# Nanobody substitutions against a Pseudomonas DUF2218 protein

The surface covered by this nanobody, on a DUF2218 domain-containing protein from Pseudomonas, ran along a largely acidic helix, across a short loop and onto a neighbouring patch of mostly hydrophobic side chains. All structures and binding outcomes here were computed, not measured.

Target sequence: MPNSHSRFPSRQAPRLLSRLCRHFSHKIEASWNEREGLLRFSIGECALQADDQGLQLTCTAPSVAELDELQEVIRRHLQGFVQVDELVLQWH

Starting nanobody sequence: QLQLVESGGGLVQAGGSMRLSCAASGSITGSSMGWHRQAPGKQRELVAAILDDFGAYDDSVKGRFTISRDNTKNTVYLQMNSLKVEDTAVYYCARFDIYKGGSDYWGQGTQVTVSS

Predicted structure:
């Protein structure tokens, strides 16, 4: 299955992880703790891992198009929480 | 209940271009929209999707196909350039929910046939 990962540097990564997972838990199946999270969208899954230096994002989807859409959903929500004009995530 | 009607399909020579349209009976603003295709004997596959103005594509069509939307006309488009025989399929417009499955709306499909 198509997959990608990205790392967002932040000293607030555990907080960001919790905020993302709590937000989506109203819409999708979500499970998390302070260091790890899993979000199950209809179009794919996003796994989150946080330490004191950053937030690791790992996305998996049935198709490249769904993977790209999932990446954008994550990016736009993270952008809202970190309050920057434009958040760029590099996906590998 | 949202209805989707595709148009613009037909016969085209390889290397040619075609534009598909999908007219929705209601607002598509804020919705995830997509084009799927099904070739004979194959499973239906997602070709292109659009969330707001962000388009995403299957690798087989990147650089050749462009998805776009006009929310004022409740219409989604698929511009298909440099068509290949392997693009021959029935093309379906869909509205889907990125959060929960099972709430998709589908058009009836339009045939695209690419001749060599």
């Amino acid at each position: 299955m198509p997959n990608s990962h990205s790392r967002f540097p932040s000293r607030q990564a555990p907080r960001l992880l919790s905020r993302l997972c709590r937000h989506f838990s109203h819409k999708i199946e979500a499970s998390w703790n302070e260091r790890e999270g899993l979000l199950r969208f209809s179009i794919g899954e996003c796994a989150l891992q946080a330490d004191d230096q950053g937030l690791q994002l790992t996305c998996t989807a049935p198709s490249v198009a769904e993977l790209d859409e999932l990446q954008e959903v994550i990016r736009r929500h993270l952008q809202g929480f970190v309050q920057v004009d434009e958040l760029v995530l590099q996906w590998h | 209940q949202l209805q989707l009607v595709e148009s613009g399909g037909g016969l085209v020579q390889a290397g040619g271009s075609m534009r598909l349209s999908c007219a929705a009976s209601g607002s598509i603003t804020g919705s995830s929209m997509g084009w799927h295709r099904q070739a004979p004997g194959k499973q239906r596959e997602l070709v292109a999707a659009i969330l707001d103005d962000f388009g995403a594509y299957d690798d087989s069509v990147k650089g050749r196909f462009t998805i776009s939307r006009d929310n004022t006309k409740n219409t989604v488009y698929l511009q298909m350039n440099s068509l290949k025989v392997e693009d021959t399929a029935v093309y379906y417009c869909a509205r889907f929910d990125i959060y929960k499955g099972g709430s998709d709306y589908w058009g009836q499909g339009t045939q695209v046939t690419v001749s060599s």

Residues are numbered sequentially along each chain, not by an antibody scheme. Every substitution was made in the binder, and each variant was compared with its parent, the best design at that point.

## 1. Phe54Tyr and Ala56Ser

The predicted effect of Phe54Tyr with Ala56Ser, both in CDR2, was much weaker binding. In the parent, Phe54 lay against target Asp68 and Glu72, and Ala56 against target Ala65. Each substitution added a hydroxyl, which can be costly to bury without a partner. The variant could not be placed reliably, however, and neither change could be blamed alone.

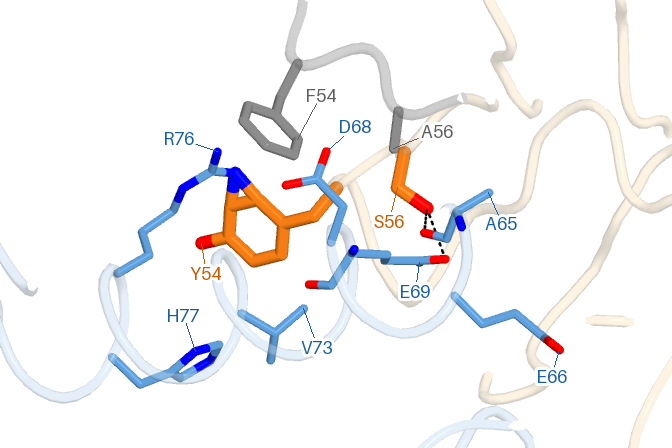
Phe54Tyr and Ala56Ser near target Ala65, Asp68 and Glu69, with old side chains gray, new ones orange and target residues blue. In every panel, a dashed line is a polar contact in that particular model; the description keeps to bonds found in a majority of the models.

## 2. Tyr57Val and Tyr99Ala

With Tyr57Val in CDR2 and Tyr99Ala in CDR3, affinity was expected to fall steeply. Tyr57 had only grazed target Val64 and Ala65, whereas Tyr99 had nestled against target Phe24, Lys27, Ile28 and Phe41 and paired its backbone with that of target Ser42. No dependable binding mode emerged. Losing the Tyr99 ring seemed the likelier cause, although it was not tested separately here.

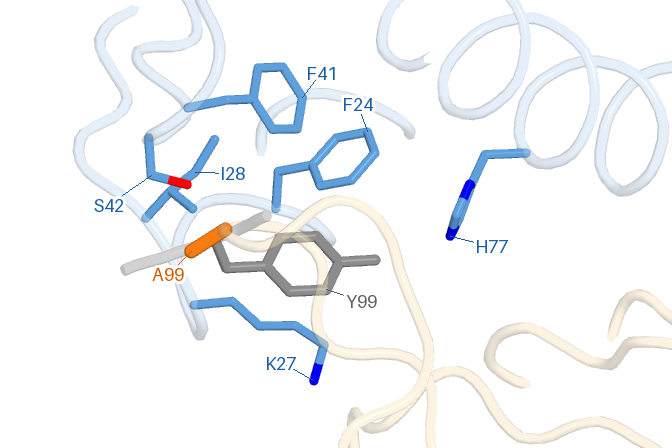
Tyr99Ala with target Phe24, Lys27, Ile28, Phe41 and Ser42.

## 3. Gly101Lys

Binding was modelled for Gly101Lys in CDR3, and the result was a large gain over the parent. Glycine had scarcely reached target Ser42, while lysine rested against it. The longer side chain may have filled out the contact with this loop, and replacing a flexible glycine may also have steadied CDR3. This variant became the parent.

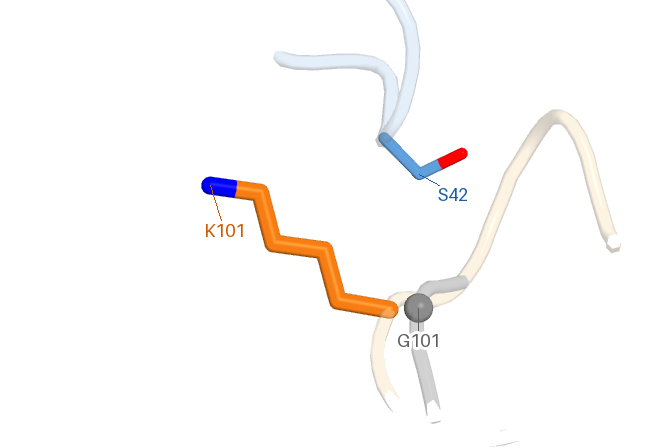
Gly101Lys beside target Ser42.

## 4. Lys101Ser

The computed effect of Lys101Ser was weaker binding. Serine kept only a glancing contact with target Ser42, and binder Phe96 lost its packing against target Ile43. This suggested that side-chain reach mattered at position 101, beyond simply not having glycine there. Lys101 stayed.

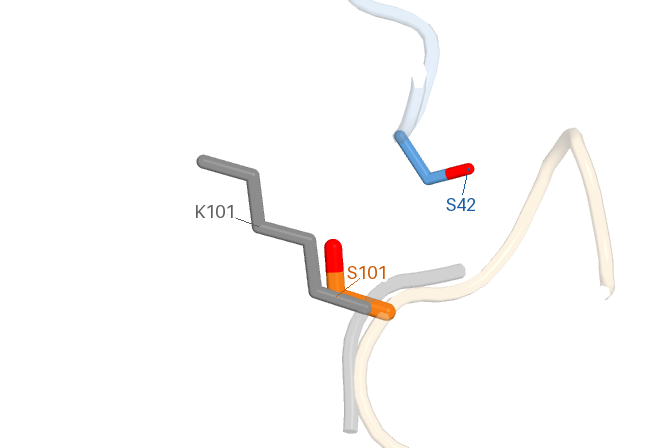
Lys101Ser beside target Ser42.

## 5. Met33Val

With Met33Val in CDR1, affinity was predicted to stay put. Neither methionine nor the shorter, branched valine made persistent contact with the target, so there was apparently little to gain or lose. The parent kept Met33.

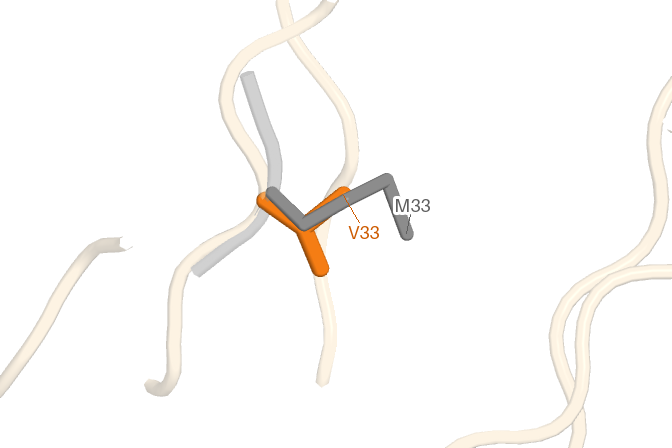
Met33Val, with no target residue close enough to be drawn.

## 6. Ala56Asp

Modelling Ala56Asp in CDR2 gave a large loss in binding relative to the parent. The alanine methyl had sat against target Ala65, and the variant had no reliable placement. Aspartate would bring extra bulk and a negative charge near target Asp68 and Glu69, so crowding and repulsion were both plausible causes.

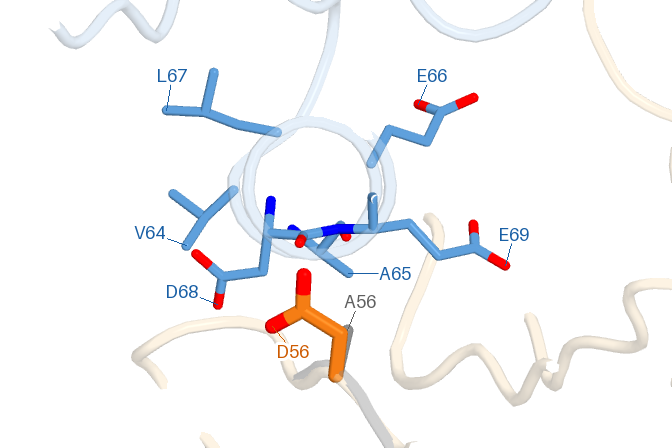
Ala56Asp laid onto the parent's pose, with target Ala65, Glu66, Asp68 and Glu69.

## 7. Phe54Tyr and Phe96Arg

The expected effect of Phe54Tyr in CDR2 with Phe96Arg in CDR3 was stronger binding. Tyr54 preserved the ring's packing against target Asp68 and Glu72 and added a hydrogen bond to Asp68. Position 96 exchanged hydrophobic contact with target Ile43 for a salt bridge to target Glu69. Binder Ala56 also settled against target Asp68 and Glu69, while binder Lys62 lost its salt bridge to Asp68.

Both new side chains offered partners to the acidic helix, and neither could take sole credit. The tolerance of Tyr54 cast suspicion on Ala56Ser in variant 1, although the backgrounds differed. Both substitutions joined Lys101 in the new parent.

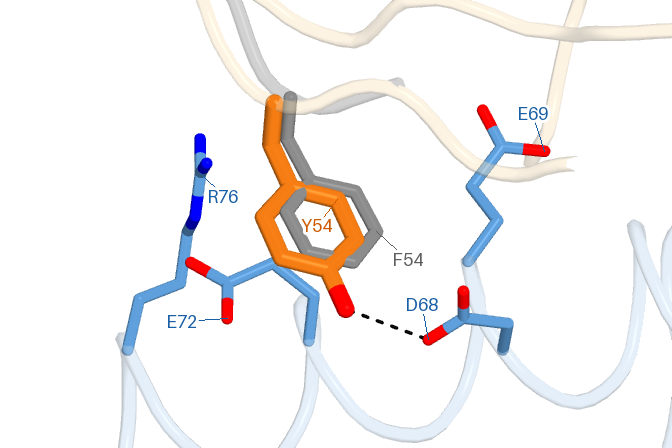
Phe54Tyr with target Asp68, Glu69, Glu72 and Arg76.

## 8. Asp52Gln and Gly55Arg

With Asp52Gln and Gly55Arg in CDR2, predicted affinity remained about the same. Gln52 replaced the salt bridge to target Arg76 with a hydrogen bond, and binder Ala56 lost contact with target Glu69. Arg55, like the glycine before it, merely brushed target Asp68, so its added charge found no firm partner. Neither substitution was kept.

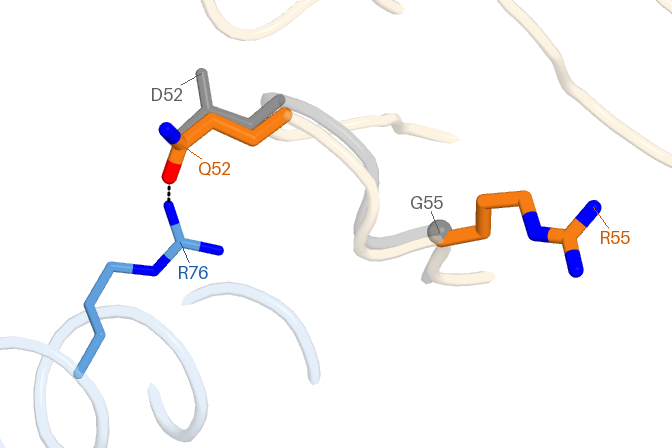
Asp52Gln and Gly55Arg with target Arg76.

## 9. Tyr99Arg

Binding was computed for Tyr99Arg in CDR3, and it fell far below the parent's. Arginine still lay against target Lys27, but now placed a like charge beside it. The contacts with target Phe24, Ile28 and Phe41 were gone, as was the backbone hydrogen bond to target Ser42. Together with variant 2, this suggested that the patch needed a broad, uncharged ring, for which a long charged chain was a poor substitute.

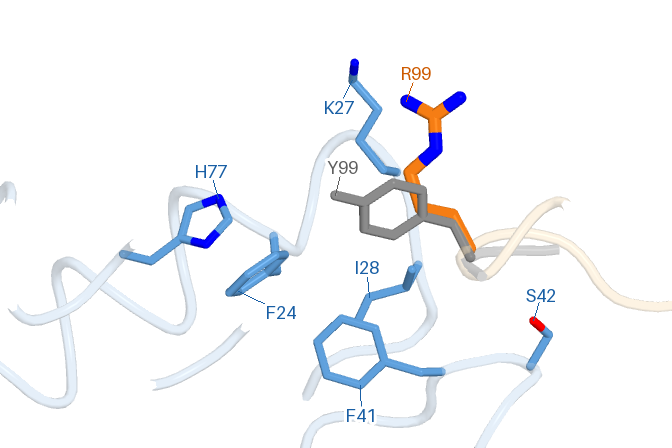
Tyr99Arg with target Phe24, Lys27, Ile28, Phe41 and Ser42.

## 10. Asp52Lys

The modelled effect of Asp52Lys was that binding became neither stronger nor weaker. The salt bridge to target Arg76 gave way to a marginal contact. That even a charge reversal was tolerated implied that the bridge contributed little overall, as is common for ion pairs that must compete with water. The parent kept Asp52.

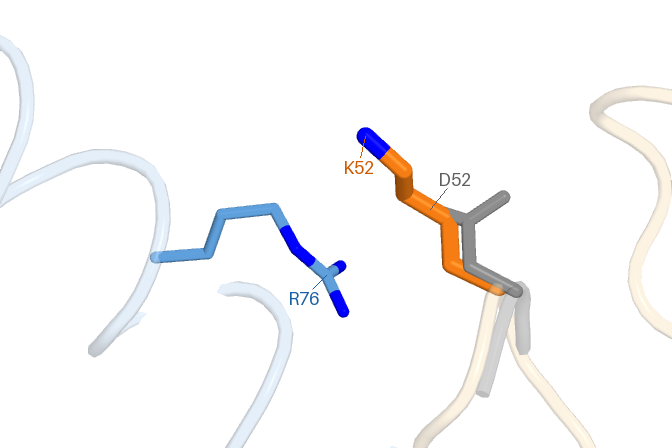
Asp52Lys beside target Arg76.

## 11. Ala49His

With Ala49His in CDR2, affinity was predicted to decrease sharply. Alanine had only skimmed target Glu69 in this parent. Histidine pressed against target Glu66 and Glu69 and formed hydrogen bonds to Glu69 and the backbone of target Ala65.

Elsewhere, though, target Glu69 lost both its salt bridge with binder Arg96 and its contact with binder Ala56, and binder Tyr99 lost its backbone bond to target Ser42. The ring probably made room for itself by disturbing more valuable interactions.

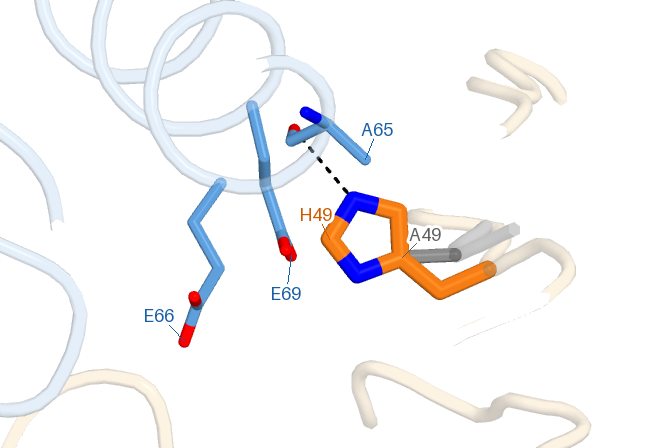
Ala49His with target Ala65, Glu66 and Glu69.

## 12. Arg96Thr and Asp97Tyr

For Arg96Thr with Asp97Tyr in CDR3, computed binding showed a loss relative to the parent. Thr96 gave up the salt bridge to target Glu69 and made only light contact with target Ser42 and Ile43. Tyr97 retained the hydrogen bond to Ser42, which came from the binder's backbone.

Binder Ala49 gained packing against target Glu69, but binder Leu51, Ala56 and Asp59 lost theirs against target Arg76, Glu69 and Val64, respectively. The missing salt bridge was a reasonable suspect, though Tyr97 could have contributed.

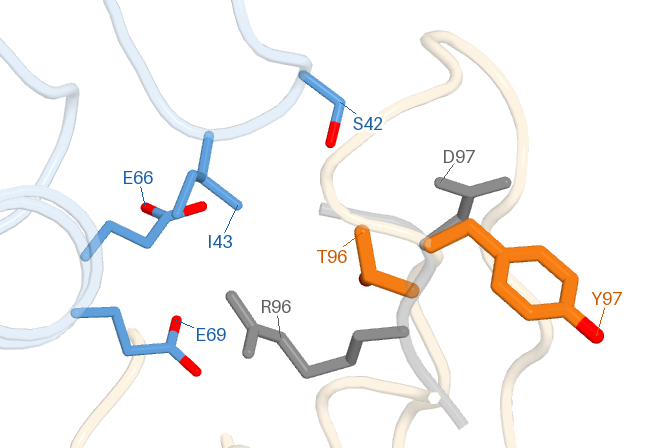
Arg96Thr and Asp97Tyr with target Ser42, Ile43, Glu66 and Glu69.

## 13. Ala56Trp and Tyr99Arg

The predicted effect of Ala56Trp with Tyr99Arg was far weaker binding. No trustworthy arrangement of the complex was found. Ala56 had fitted against target Ala65, Asp68 and Glu69, where an indole would probably be cramped. Since Tyr99Arg alone had already been very damaging, the tryptophan's own cost could not be judged.

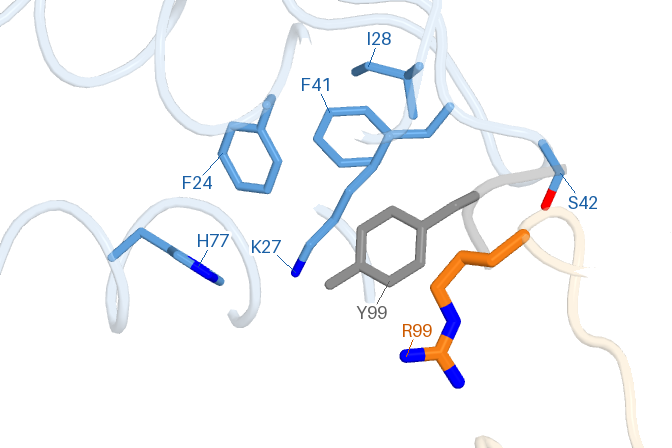
Tyr99Arg laid onto the parent's pose, with target Phe24, Lys27, Ile28 and Phe41.

## 14. Leu51Trp

With Leu51Trp in CDR2, affinity was expected to hold roughly steady. Leucine had leaned on target Arg76, while tryptophan spread across target Glu69, Glu72, Val73, Arg76 and His77. Binder Asp53 also gained a salt bridge to Arg76. There was evidently room for a large ring, but the contacts did not explain why it brought no benefit. Leu51 stayed.

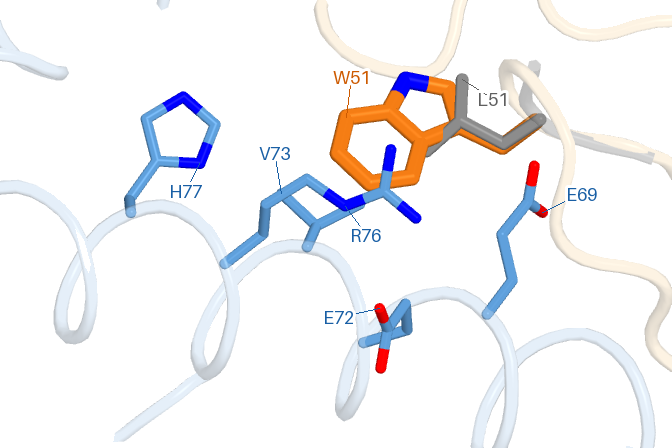
Leu51Trp with target Glu69, Glu72, Val73, Arg76 and His77.

## 15. Asp52Glu

Binding was modelled for Asp52Glu, and the result was parity with the parent. Glutamate preserved the salt bridge to target Arg76, the flexible side chains presumably absorbing the extra methylene. The substitution was not carried forward.

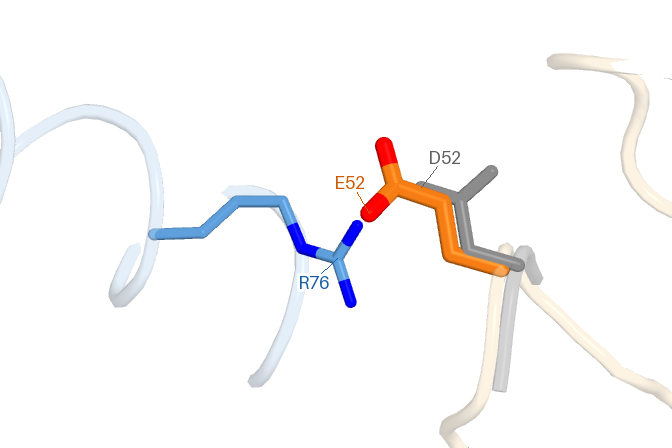
Asp52Glu beside target Arg76.

## 16. Asp52Trp and Tyr57Leu

The computed effect of Asp52Trp with Tyr57Leu in CDR2 was essentially unchanged binding. Trp52 traded the salt bridge for packing against target Val73, Arg76 and His77. Leu57, like the tyrosine, stayed at the fringe of target Val64, Ala65 and Asp68. Binder Leu51 shifted from target Arg76 to Glu69, and binder Arg96 gained a salt bridge to target Glu66. These changes may have cancelled out or simply mattered little, and the parent was retained.

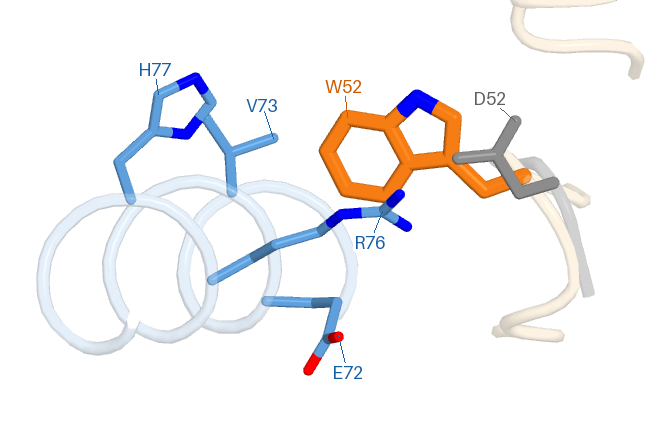
Asp52Trp with target Glu72, Val73, Arg76 and His77.

## 17. Arg96Asn

With Arg96Asn in CDR3, affinity was predicted to decrease. The shorter, neutral asparagine lost the salt bridge to target Glu69 and found no lasting contact in its place. Because position 96 changed alone, this supported a contribution from arginine's charge and reach, as variant 12 had suggested. Arg96 stayed.

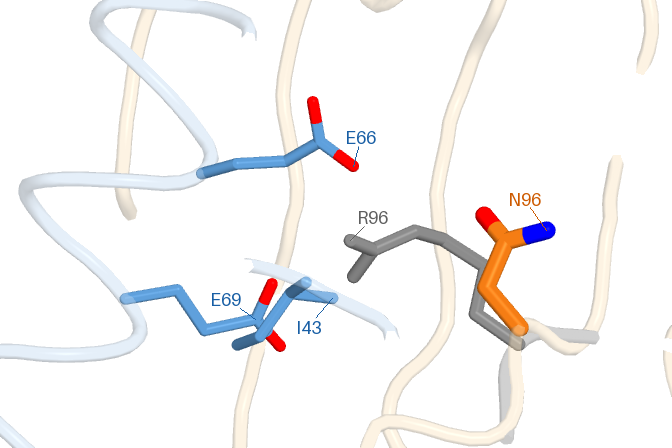
Arg96Asn with target Ile43, Glu66 and Glu69.

## 18. Lys100Leu

Modelled binding for Lys100Leu in CDR3 came out level with the parent's. Lysine and leucine each made only faint contact with target Ser42. Despite lying between binder Tyr99 and Lys101, this side chain appeared to contribute little, and the substitution was not kept.

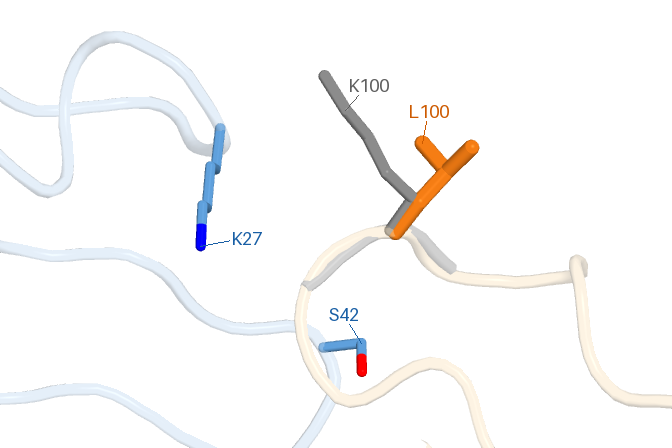
Lys100Leu with target Lys27 and Ser42.

## What this target wants from a binder

The best design was variant 7, carrying Phe54Tyr, Phe96Arg and Gly101Lys. It was predicted to bind far better than the start, and its interface was modelled with confidence.

Final nanobody sequence: QLQLVESGGGLVQAGGSMRLSCAASGSITGSSMGWHRQAPGKQRELVAAILDDYGAYDDSVKGRFTISRDNTKNTVYLQMNSLKVEDTAVYYCARRDIYKKGSDYWGQGTQVTVSS

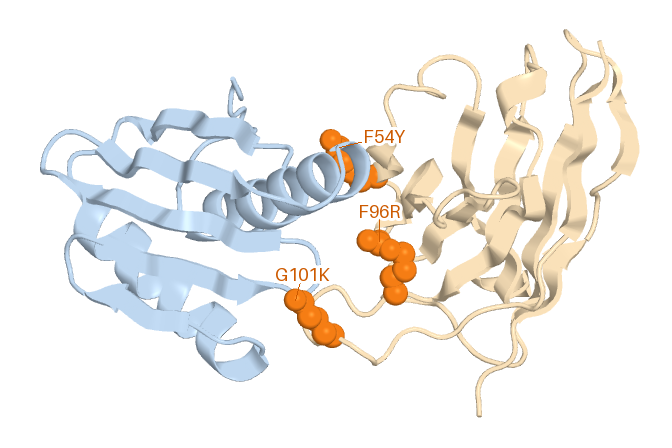
The whole final complex, with the target pale blue, the binder pale orange and the side chains changed by Phe54Tyr, Phe96Arg and Gly101Lys as orange spheres.

In CDR3, the predictions favored an aromatic residue at binder position 99, with tyrosine covering target Phe24, Lys27, Ile28 and Phe41. The backbone of binder residues 97 to 99 held target Ser42 through hydrogen bonds, and a long side chain at 101, lysine here, rested against the same residue.

Along the acidic helix, they favored a long, positive side chain at binder position 96 to reach target Glu69, and small alanines at 49 and 56. The best design also had a hydrogen-bonding ring at 54 facing target Asp68, although its separate benefit was not established. Binder position 52 accepted acidic, neutral, basic and aromatic residues, and the substitutions tried at 33, 51, 55 and 100 made little predicted difference.

The predictions argued against removing the ring at binder position 99, placing positive charge beside target Lys27, shortening binder residues 96 or 101, and introducing bulk at 49 or an acid at 56. Extra contacts alone did not ensure better predicted binding, particularly when they displaced those already holding target Glu69 and Ser42.